# Mutational analysis of an antibody Fv against a DUF4248 protein

The target was a DUF4248 domain-containing protein from Flavobacteriia, or possibly one domain of it. Its binding site was largely helical, with tyrosines and aliphatic residues alongside several glutamates.

Target sequence: MYRIVIYPSDIVILTGKSESYARKEIQNLKKELDKKPCQKVTIKEYCVYYGFDLHEVTAVLSKFEIKQAS

Starting antibody Fv: VH: EVQLLESGGGLVQPGGSLRLSCAASGFDFSYKRMSWVRQAPGKGLEWVSSISLRRGTTYYADSVKGRFTISRDNSKNTLYLQMNSLRAEDTAVYYCAREMRDPYTGDFFMDVWGQGTTVTVSS VL: QAVLTQPASLSASPGASASLTCTLRSGLSVGGNNIYWYQQKPGSPPQYLLRYYSDSNKQQGSGVPSRFSGSKDASANAGILLISGLQSEDEADYYCMIYHDDAFVFGGGTKLTVL

Predicted complex (target, then binder):
């Protein structure tokens, strides 16, 4: 089971864009979903909104975390 | 089987009102920004209005501001367009469209379109 | 003043290529914009074909054949839809679109005839 919350570093991995861009996109999606400041954006929500395949995204992010830990 | 099905079109006199509906299925409606686009007979495409996900922020073309109201009912998977003070130039096929956000640019674009419903404004 | 200008019509032979242009008005740069392309056949709604920003930043719509591709001509300030190996089913209206200032702006459309 992979983690649920999407972070700016995940968006950098998936898009190759800057961390500043990634933080801005997370804030935009929180606003679009009418989330309170304490609520997080999930990887699934990100995938649905941007049209990514959840399984492909989870696989990519999992491989990146394993590589960094070694 | 993503489907968008518009209804509510018809013949109306100038100054009249109509309410269009768009029934959505095959996707999580509450996570998608939605829009209306119209096409006058023999003419091109003209964006009319958009509405955001759950917050419901609305956007309108200048040609319809103050006359048209976009809304959504996420519990019914339905998008609406209330059209008031109709004019002859509002005569068109009205399409419901699902928007997608491009992760690389932050643009929106329409990836799925409905069949359209025809509005005719004539005396 | 039109934001996007497309020629009203274009003809090409089966098996040939067609190059459809979408010119941005003065004050907008094609280099700074995604150019989105839609196909519409008579009696049908538009369908998303593709978008083009650069060779490294582009997307083909689901099920859209690889013979459809996008490019840009910076000197003409134009986006280009290239259709190679033209088939009779490619006869349709083609619209370009940009997302600008929280609005969608469509070109006037090009009617492609395959003769």
């Amino acid at each position: 089971m992979y983690r649920i919350v999407i972070y700016p570093s995940d968006i950098v991995i998936l898009t190759g864009k800057s961390e500043s861009y990634a933080r801005k996109e997370i804030q935009n999606l929180k606003k679009e979903l009418d989330k309170k400041p304490c609520q997080k954006v999930t990887i699934k929500e990100y995938c649905v909104y941007y049209g990514f395949d959840l399984h492909e995204v989870t696989a990519v992010l999992s491989k990146f975390e394993i590589k960094q830990a070694s | 089987e993503v489907q968008l099905l518009e209804s509510g079109g018809g013949l109306v006199q100038p100054g009249g009102s109509l309410r269009l509906s768009c029934a959505a299925s095959g996707f999580d409606f509450s996570y998608k920004r939605m829009s209306w686009v119209r096409q006058a007979p023999g003419k091109g495409l003209e964006w009319v209005s958009s509405i955001s996900l759950r917050r419901g922020t609305t956007y309108y073309a200048d040609s319809v501001k103050g006359r048209f109201t976009i809304s959504r009912d996420n519990s019914k998977n339905t998008l609406y367009l209330q059209m008031n003070s109709l004019r002859a130039e509002d005569t068109a096929v009205y399409y419901c469209a699902r928007e997608m956000r491009d992760p690389y640019t932050g643009d929106f674009f329409m990836d799925v379109w409905g069949q359209g419903t025809t509005v005719t404004v004539s005396s | 003043q039109a934001v996007l200008t497309q020629p009203a019509s274009l003809s090409a032979s089966p098996g040939a290529s067609a190059s459809l242009t979408c010119t941005l008005r003065s004050g907008l740069s094609v280099g700074g914009n995604n150019i989105y392309w839609y196909q519409q056949k008579p009696g049908s709604p538009p369908q998303y074909l593709l978008r083009y920003y650069s060779d490294s930043n582009k997307q083909q719509g689901s099920g859209v054949p690889s013979r459809f591709s996008g490019s840009k001509d910076a000197s003409a300030n134009a986006g280009i839809l290239l259709i190679s190996g033209l088939q009779s089913e490619d006869e349709a209206d083609y619209y370009c679109m940009i997302y600008h200032d929280d609005a969608f702006v469509f070109g006037g459309g090009t009617k492609l005839t395959v003769l």

All structures and outcomes were computed, and none was confirmed by experiment. Antibody residues carry the prefix H: (heavy chain) or L: (light chain), whereas target residues have none. Numbering is sequential along each chain.

The starting Fv engaged the target through its heavy-chain loops. CDR-H1 lay against Leu33, Glu45 and Val48, CDR-H2 against Glu32, Leu33 and Tyr49, and CDR-H3 across a surface that included Thr15, Tyr21, Glu25 and Tyr50. Each design was built from, and compared with, the best one so far, termed the template.

## Design 1: H:p.Arg55Glu, H:p.Met100Tyr, H:p.Arg101Gln, H:p.Tyr104Val

In the template, H:Arg55 shared a backbone hydrogen bond with Glu32, H:Met100 lay against Tyr50 and Gly51, H:Arg101 formed a salt bridge with Glu25, and H:Tyr104 contacted Thr15 and Lys17. According to the structural model, replacing them greatly decreased binding. No reliable pose emerged. Removing positive charge near target glutamates may have contributed, although no mutation was isolated.

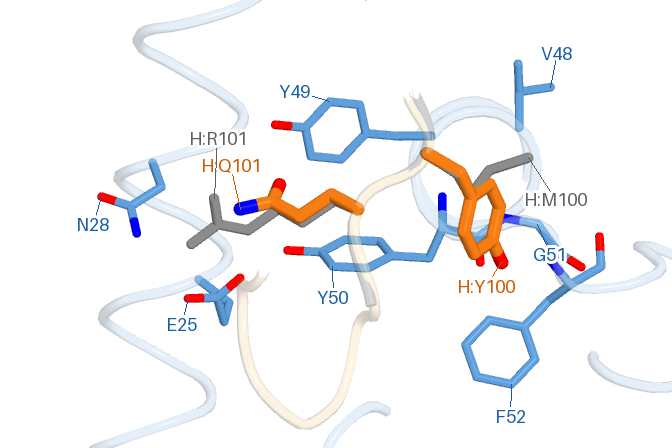
H:p.Arg101Gln and H:p.Met100Tyr on the template's pose near Glu25, Tyr49 and Tyr50, with old side chains gray, new ones orange and target residues blue. Dashes in these pictures mark polar contacts in a single prediction; only those that persist from model to model count as bonds in the text.

## Design 2: H:p.Ser52His, H:p.Pro103Phe

Rings replaced H:Ser52, which only grazed Glu32, and H:Pro103, which rested on Tyr50 and Phe52 with its backbone hydrogen-bonded to Tyr21. For this pair, the predicted effect on binding was unfavorable. The complex could not be placed with confidence, perhaps because one or both side chains were too bulky.

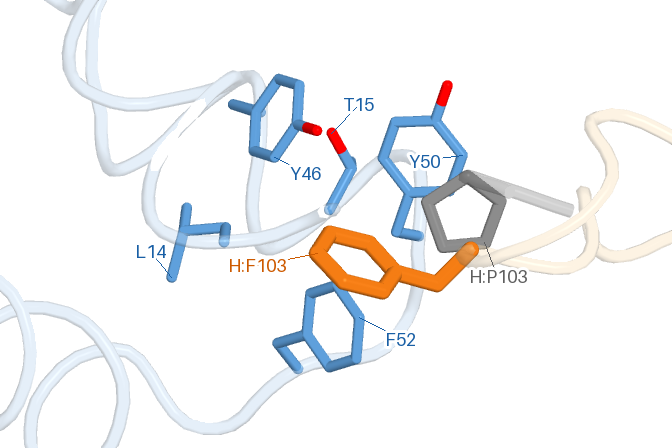
H:p.Pro103Phe beside Tyr46, Tyr50 and Phe52.

## Design 3: H:p.Pro103Thr

The same CDR-H3 proline, seated on Tyr50 and Phe52, was changed alone to threonine. What this did was sharply reduce predicted binding. No dependable pose remained. A polar, β-branched side chain probably suited this aromatic patch poorly.

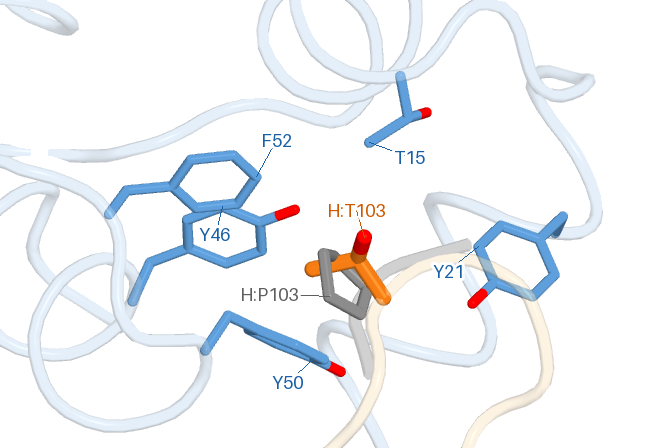
H:p.Pro103Thr beside Tyr21, Tyr50 and Phe52.

## Design 4: H:p.Arg55Gln, H:p.Tyr104Phe, H:p.Phe108Leu

Before mutation, H:Arg55 bonded to the Glu32 backbone, H:Tyr104 met Thr15 and Lys17, and H:Phe108 leaned on Tyr49. In the model, the combination greatly weakened binding. The pose was uncertain, so contacts could not identify the cause.

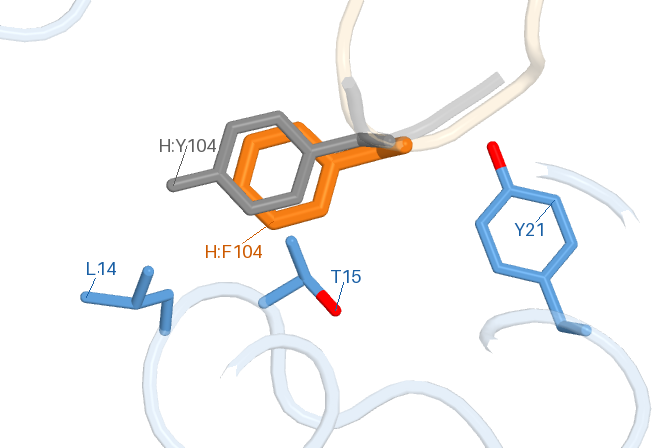
H:p.Tyr104Phe laid onto the template's pose near Leu14, Thr15 and Tyr21.

## Design 5: H:p.Tyr104Phe

This mutation removed only the hydroxyl of H:Tyr104, which packed against Thr15 and bonded to Lys17 through its backbone. The computed verdict on binding was neutral, and the template was retained. Both contacts persisted, suggesting that the hydroxyl was dispensable and that the loss in design 4 involved the other mutations.

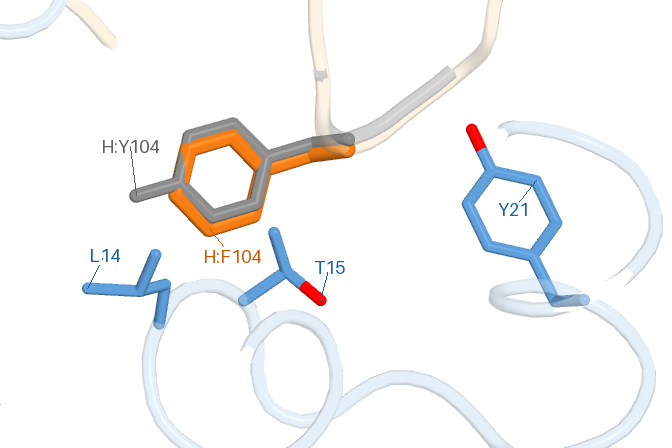
H:p.Tyr104Phe beside Leu14, Thr15 and Tyr21.

## Design 6: H:p.Met100Ala

H:Met100, which lay against Tyr50 and Gly51, was shortened to alanine. The effect was a large fall in predicted binding. No pose was well defined. A methyl group was presumably too short to reach the end of this target helix.

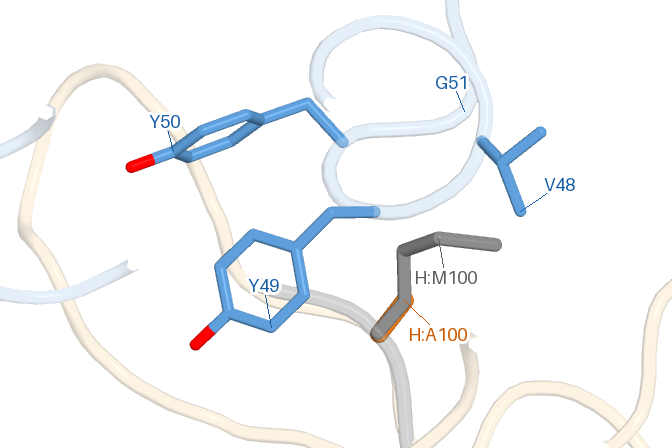
H:p.Met100Ala near Tyr49, Tyr50 and Gly51.

## Design 7: H:p.Arg54Ser, H:p.Arg55Asn, H:p.Arg101Ser

Small neutral residues replaced H:Arg54 and H:Arg55, both backbone-bonded to Glu32, and H:Arg101, which paired with Glu25 and lay across Tyr49 and Tyr50. According to the model, binding decreased greatly. The antibody had no reliable placement. As in design 1, lost charge complementarity was a plausible but unproven cause.

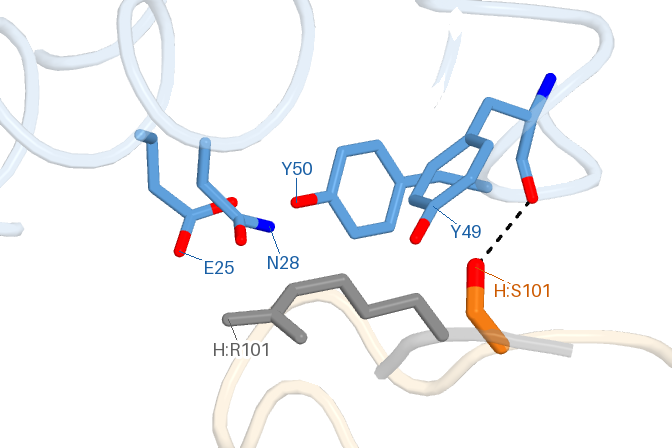
H:p.Arg101Ser near Glu25, Tyr49 and Tyr50.

## Design 8: H:p.Asp28Ile

H:Asp28 in CDR-H1, which had no stable target contact, became isoleucine. The predicted verdict on binding was neutral, and the mutation was not adopted. H:Ile28 reached Val48, but the backbone bond between H:Arg55 and Glu32 disappeared, so gain and loss may have cancelled.

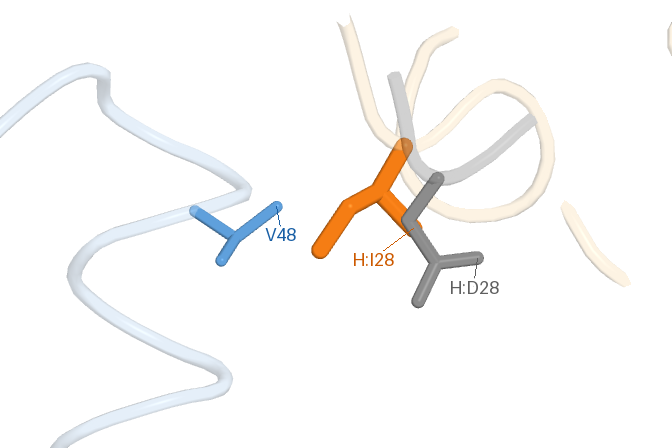
H:p.Asp28Ile beside Val48.

## Design 9: H:p.Phe108Trp

H:Phe108, resting on Tyr49, was enlarged to tryptophan. What the larger ring did was reduce modelled binding. It still met Tyr49, so the contacts did not explain the decline, although the indole may have fitted less well.

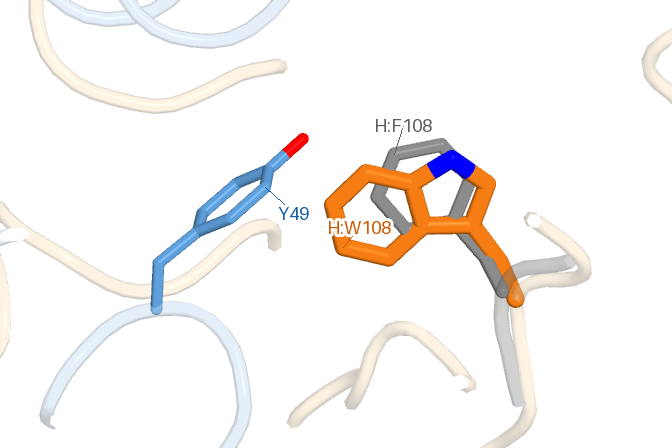
H:p.Phe108Trp beside Tyr49.

## Design 10: H:p.Tyr31Lys, H:p.Leu53Ile, H:p.Arg55Lys, H:p.Thr105Ser

Originally, H:Tyr31 covered Leu33, Glu45 and Val48, and H:Leu53 touched Glu32, Leu33 and Tyr49. H:Arg55 bonded to Glu32, while H:Thr105 brushed Tyr21. The model indicated much weaker binding after their replacement. No trustworthy pose resulted. Lysine on a largely hydrophobic patch was the least conservative change, but its share of the loss was unknown.

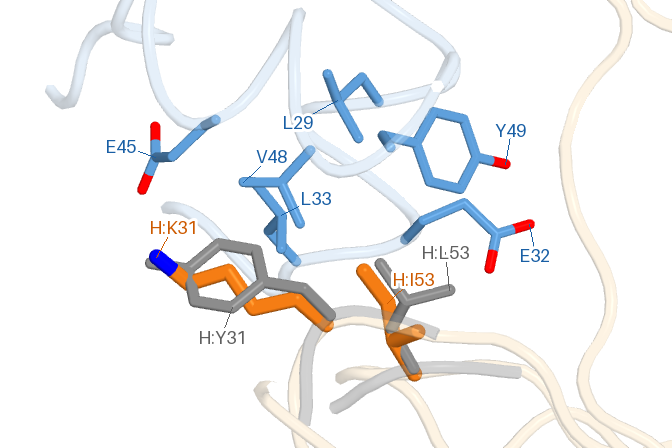
H:p.Tyr31Lys and H:p.Leu53Ile laid onto the template's pose near Leu33, Glu45, Val48 and Tyr49.

## Design 11: H:p.Tyr31Leu, H:p.Lys32Tyr, H:p.Arg55Ser, H:p.Tyr104Phe

These mutations altered H:Tyr31, hydrogen-bonded to Glu45, and H:Lys32, bonded to the Val48 backbone, together with H:Arg55 at Glu32 and H:Tyr104 at Thr15. The computed verdict on binding was strongly unfavorable. The pose was unresolved. Since H:p.Tyr104Phe alone had been neutral, the CDR-H1 mutations or H:p.Arg55Ser were likelier causes.

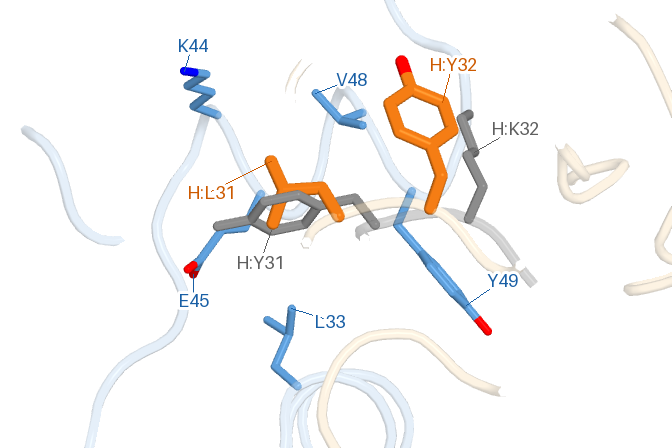
H:p.Tyr31Leu and H:p.Lys32Tyr near Leu33, Glu45 and Val48.

## Design 12: H:p.Lys32Val, H:p.Leu53His, H:p.Phe108Trp

In the template, H:Lys32 bonded to the Val48 backbone, and H:Leu53 and H:Phe108 both contacted Tyr49. Replacing them reduced predicted binding severely. No credible pose was obtained. Tryptophan had already been unfavorable alone, and losing the lysine's hydrogen bond or the leucine's packing may have compounded its effect.

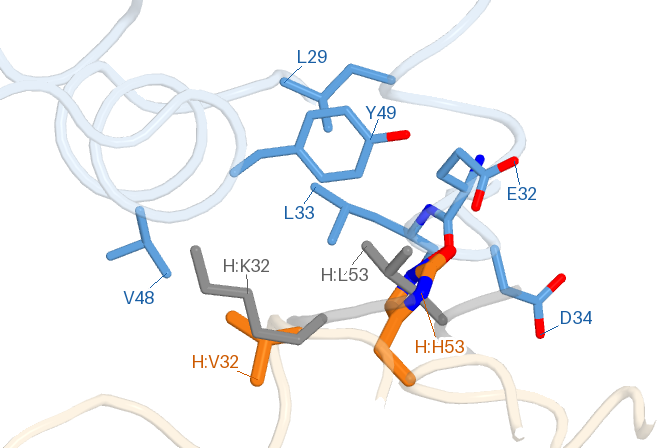
H:p.Leu53His and H:p.Lys32Val near Glu32, Leu33, Val48 and Tyr49.

## Design 13: H:p.Tyr31Gln, H:p.Arg54Pro, H:p.Asp102Glu, H:p.Phe108His

Of the residues mutated, H:Tyr31 and H:Arg54 lay against Leu33, H:Asp102 skimmed Tyr21 and Tyr50, and H:Phe108 met Tyr49. According to the model, the set greatly decreased binding. The geometry was uncertain. Polar replacements may have weakened the packing, and proline may have disturbed the CDR-H2 backbone where it bonded to Glu32.

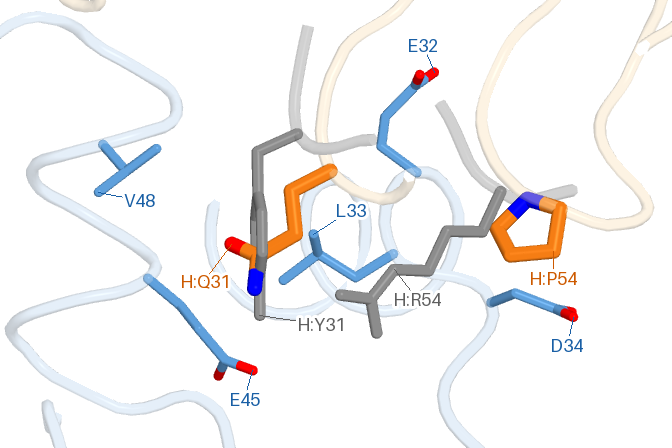
H:p.Tyr31Gln and H:p.Arg54Pro near Glu32, Leu33 and Glu45.

## Design 14: H:p.Thr105Pro, H:p.Gly106Glu

H:Thr105 and H:Gly106 in CDR-H3 made only marginal contact with Tyr21. For their joint replacement, the predicted binding verdict was strongly unfavorable. No reliable pose remained. Adding proline and removing glycine both restrict a backbone, so the loop may have lost the shape it needed.

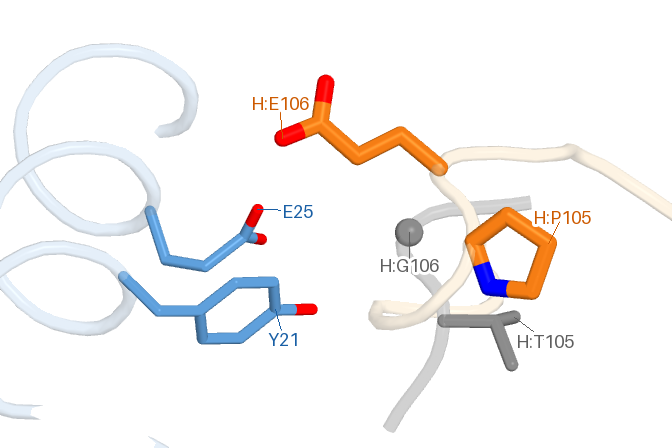
H:p.Gly106Glu and H:p.Thr105Pro near Tyr21 and Glu25.

## Design 15: H:p.Tyr104Phe, H:p.Thr105Val

Hydroxyl groups were eliminated from H:Tyr104, which contacted Thr15 and Lys17, and H:Thr105, at the edge of Tyr21. What the pair did was boost predicted binding, and this design became the template.

Both positions kept their contacts. Elsewhere, the H:Leu53 backbone gained a hydrogen bond to Glu32, H:Arg55 lost its own, and H:Phe108 ceased packing against Tyr49. Given design 5, the valine probably mattered, alone or with H:Phe104. It preserved threonine's shape with less polarity, but the contacts offered no clear explanation.

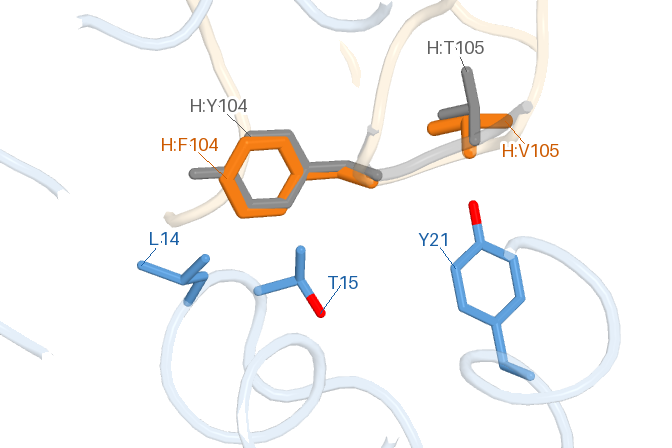
H:p.Tyr104Phe and H:p.Thr105Val near Leu14, Thr15 and Tyr21.

## Design 16: H:p.Met100Gln

H:Met100, lying against Tyr50 and Gly51, was exchanged for glutamine. According to the model, this increased binding, and the mutation was carried forward.

H:Gln100 still packed against Tyr50 and now hydrogen-bonded to the backbones of Tyr49 and Tyr50, while H:Phe108 regained Tyr49. The C-terminal end of a helix commonly exposes carbonyl groups. Glutamine probably suited this site because it combined the reach that alanine lacked with an amide able to bond to them.

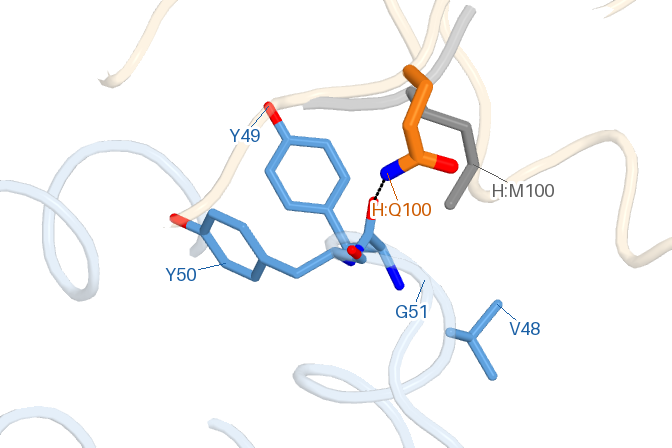
H:p.Met100Gln beside Tyr49, Tyr50 and Gly51.

## Design 17: H:p.Tyr31Phe, H:p.Pro103Ala, L:p.Tyr53Gln

Beforehand, H:Tyr31 covered Leu33, Glu45 and Val48 and bonded to Glu45, H:Pro103 engaged Tyr21, Tyr50 and Phe52, and L:Tyr53 in CDR-L2 had no persistent contact. The computed verdict on binding was favorable, and all three mutations entered the template.

H:Phe31 kept the packing without the hydrogen bond, H:Ala103 reproduced proline's contacts, and H:Lys32 gained a bond to the Tyr49 backbone. No mutation could be credited individually. Taken with designs 2 and 3, however, the result suggested that position H:103 needed a small nonpolar residue, not necessarily proline.

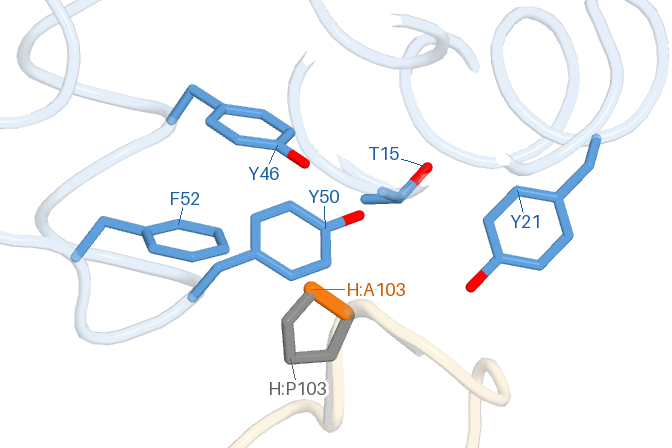
H:p.Pro103Ala beside Tyr21, Tyr50 and Phe52.

## Design 18: H:p.Asp28Ile, H:p.Arg54Thr, H:p.Glu99Leu, L:p.Gly32Asp

In this template, H:Asp28 touched Val48 and H:Arg54 lay against Leu33, whereas H:Glu99 in CDR-H3 and L:Gly32 in CDR-L1 lacked stable target contacts. Together the mutations boosted predicted binding, and all were kept.

H:Ile28 packed against Val48, H:Thr54 hydrogen-bonded to the Glu32 backbone, and H:Arg33 gained a salt bridge with Glu32. H:Leu99 and L:Asp32 made no lasting contact. Removing the charge of H:Glu99 might have freed H:Arg33 to pair with the target, but the contributions were not separable, and H:p.Asp28Ile alone had been neutral on the starting template.

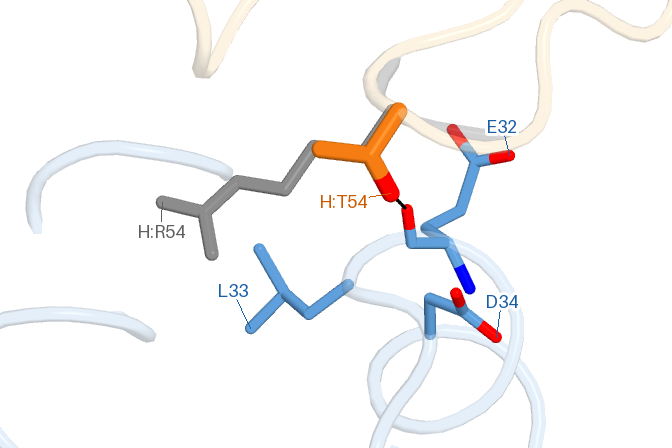
H:p.Arg54Thr beside Glu32, Leu33 and Asp34.

## The final design

Design 18 was the best overall, with a confidently modelled interface and far better predicted binding than the starting Fv. It carried all the mutations of designs 15 to 18.

Final sequence: VH: EVQLLESGGGLVQPGGSLRLSCAASGFIFSFKRMSWVRQAPGKGLEWVSSISLTRGTTYYADSVKGRFTISRDNSKNTLYLQMNSLRAEDTAVYYCARLQRDAFVGDFFMDVWGQGTTVTVSS VL: QAVLTQPASLSASPGASASLTCTLRSGLSVGDNNIYWYQQKPGSPPQYLLRYQSDSNKQQGSGVPSRFSGSKDASANAGILLISGLQSEDEADYYCMIYHDDAFVFGGGTKLTVL

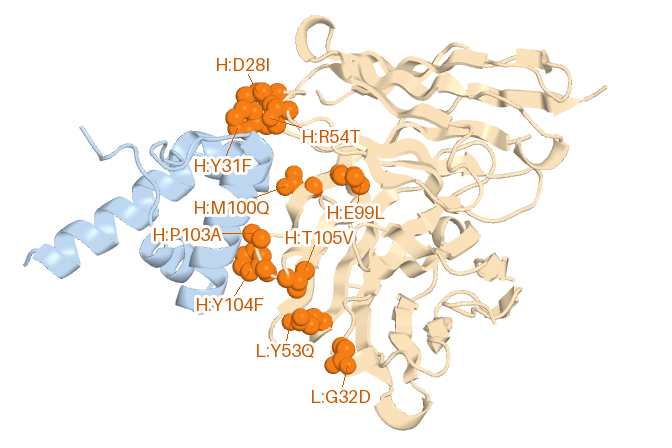
The final complex, with the target pale blue, the binder pale orange and side chains that differ from the start as orange spheres.

## What the predictions favored against this target

The heavy chain carried the modelled interface, much of it gathered around Val48, Tyr49 and Tyr50. There the predictions favored long hydrogen-bond donors directed at the target backbone, namely H:Gln100 and H:Lys32, surrounded by hydrophobic packing from H:Phe31, H:Leu53 and H:Phe108. Of these, glutamine had the most direct support, having improved predicted binding on its own.

In CDR-H3, the favored arrangement was a small nonpolar residue at H:103, an aromatic ring at H:104, valine at H:105 and glycine at H:106, whose backbone bonded to Tyr21 in the final complex. The target's acidic residues were met by H:Arg101 at Glu25 and H:Arg33 at Glu32, with H:Thr54 bonding to the Glu32 backbone, although none of these three was tested alone.

The predictions disfavored truncation at H:100, threonine at H:103 and tryptophan at H:108. Less certainly, because the mutations came in groups, they argued against nonaromatic residues at H:31, bulk at H:103, replacing H:Lys32, H:Leu53, H:Arg55 or H:Arg101, and restricting the loop backbone at H:54, H:105 or H:106.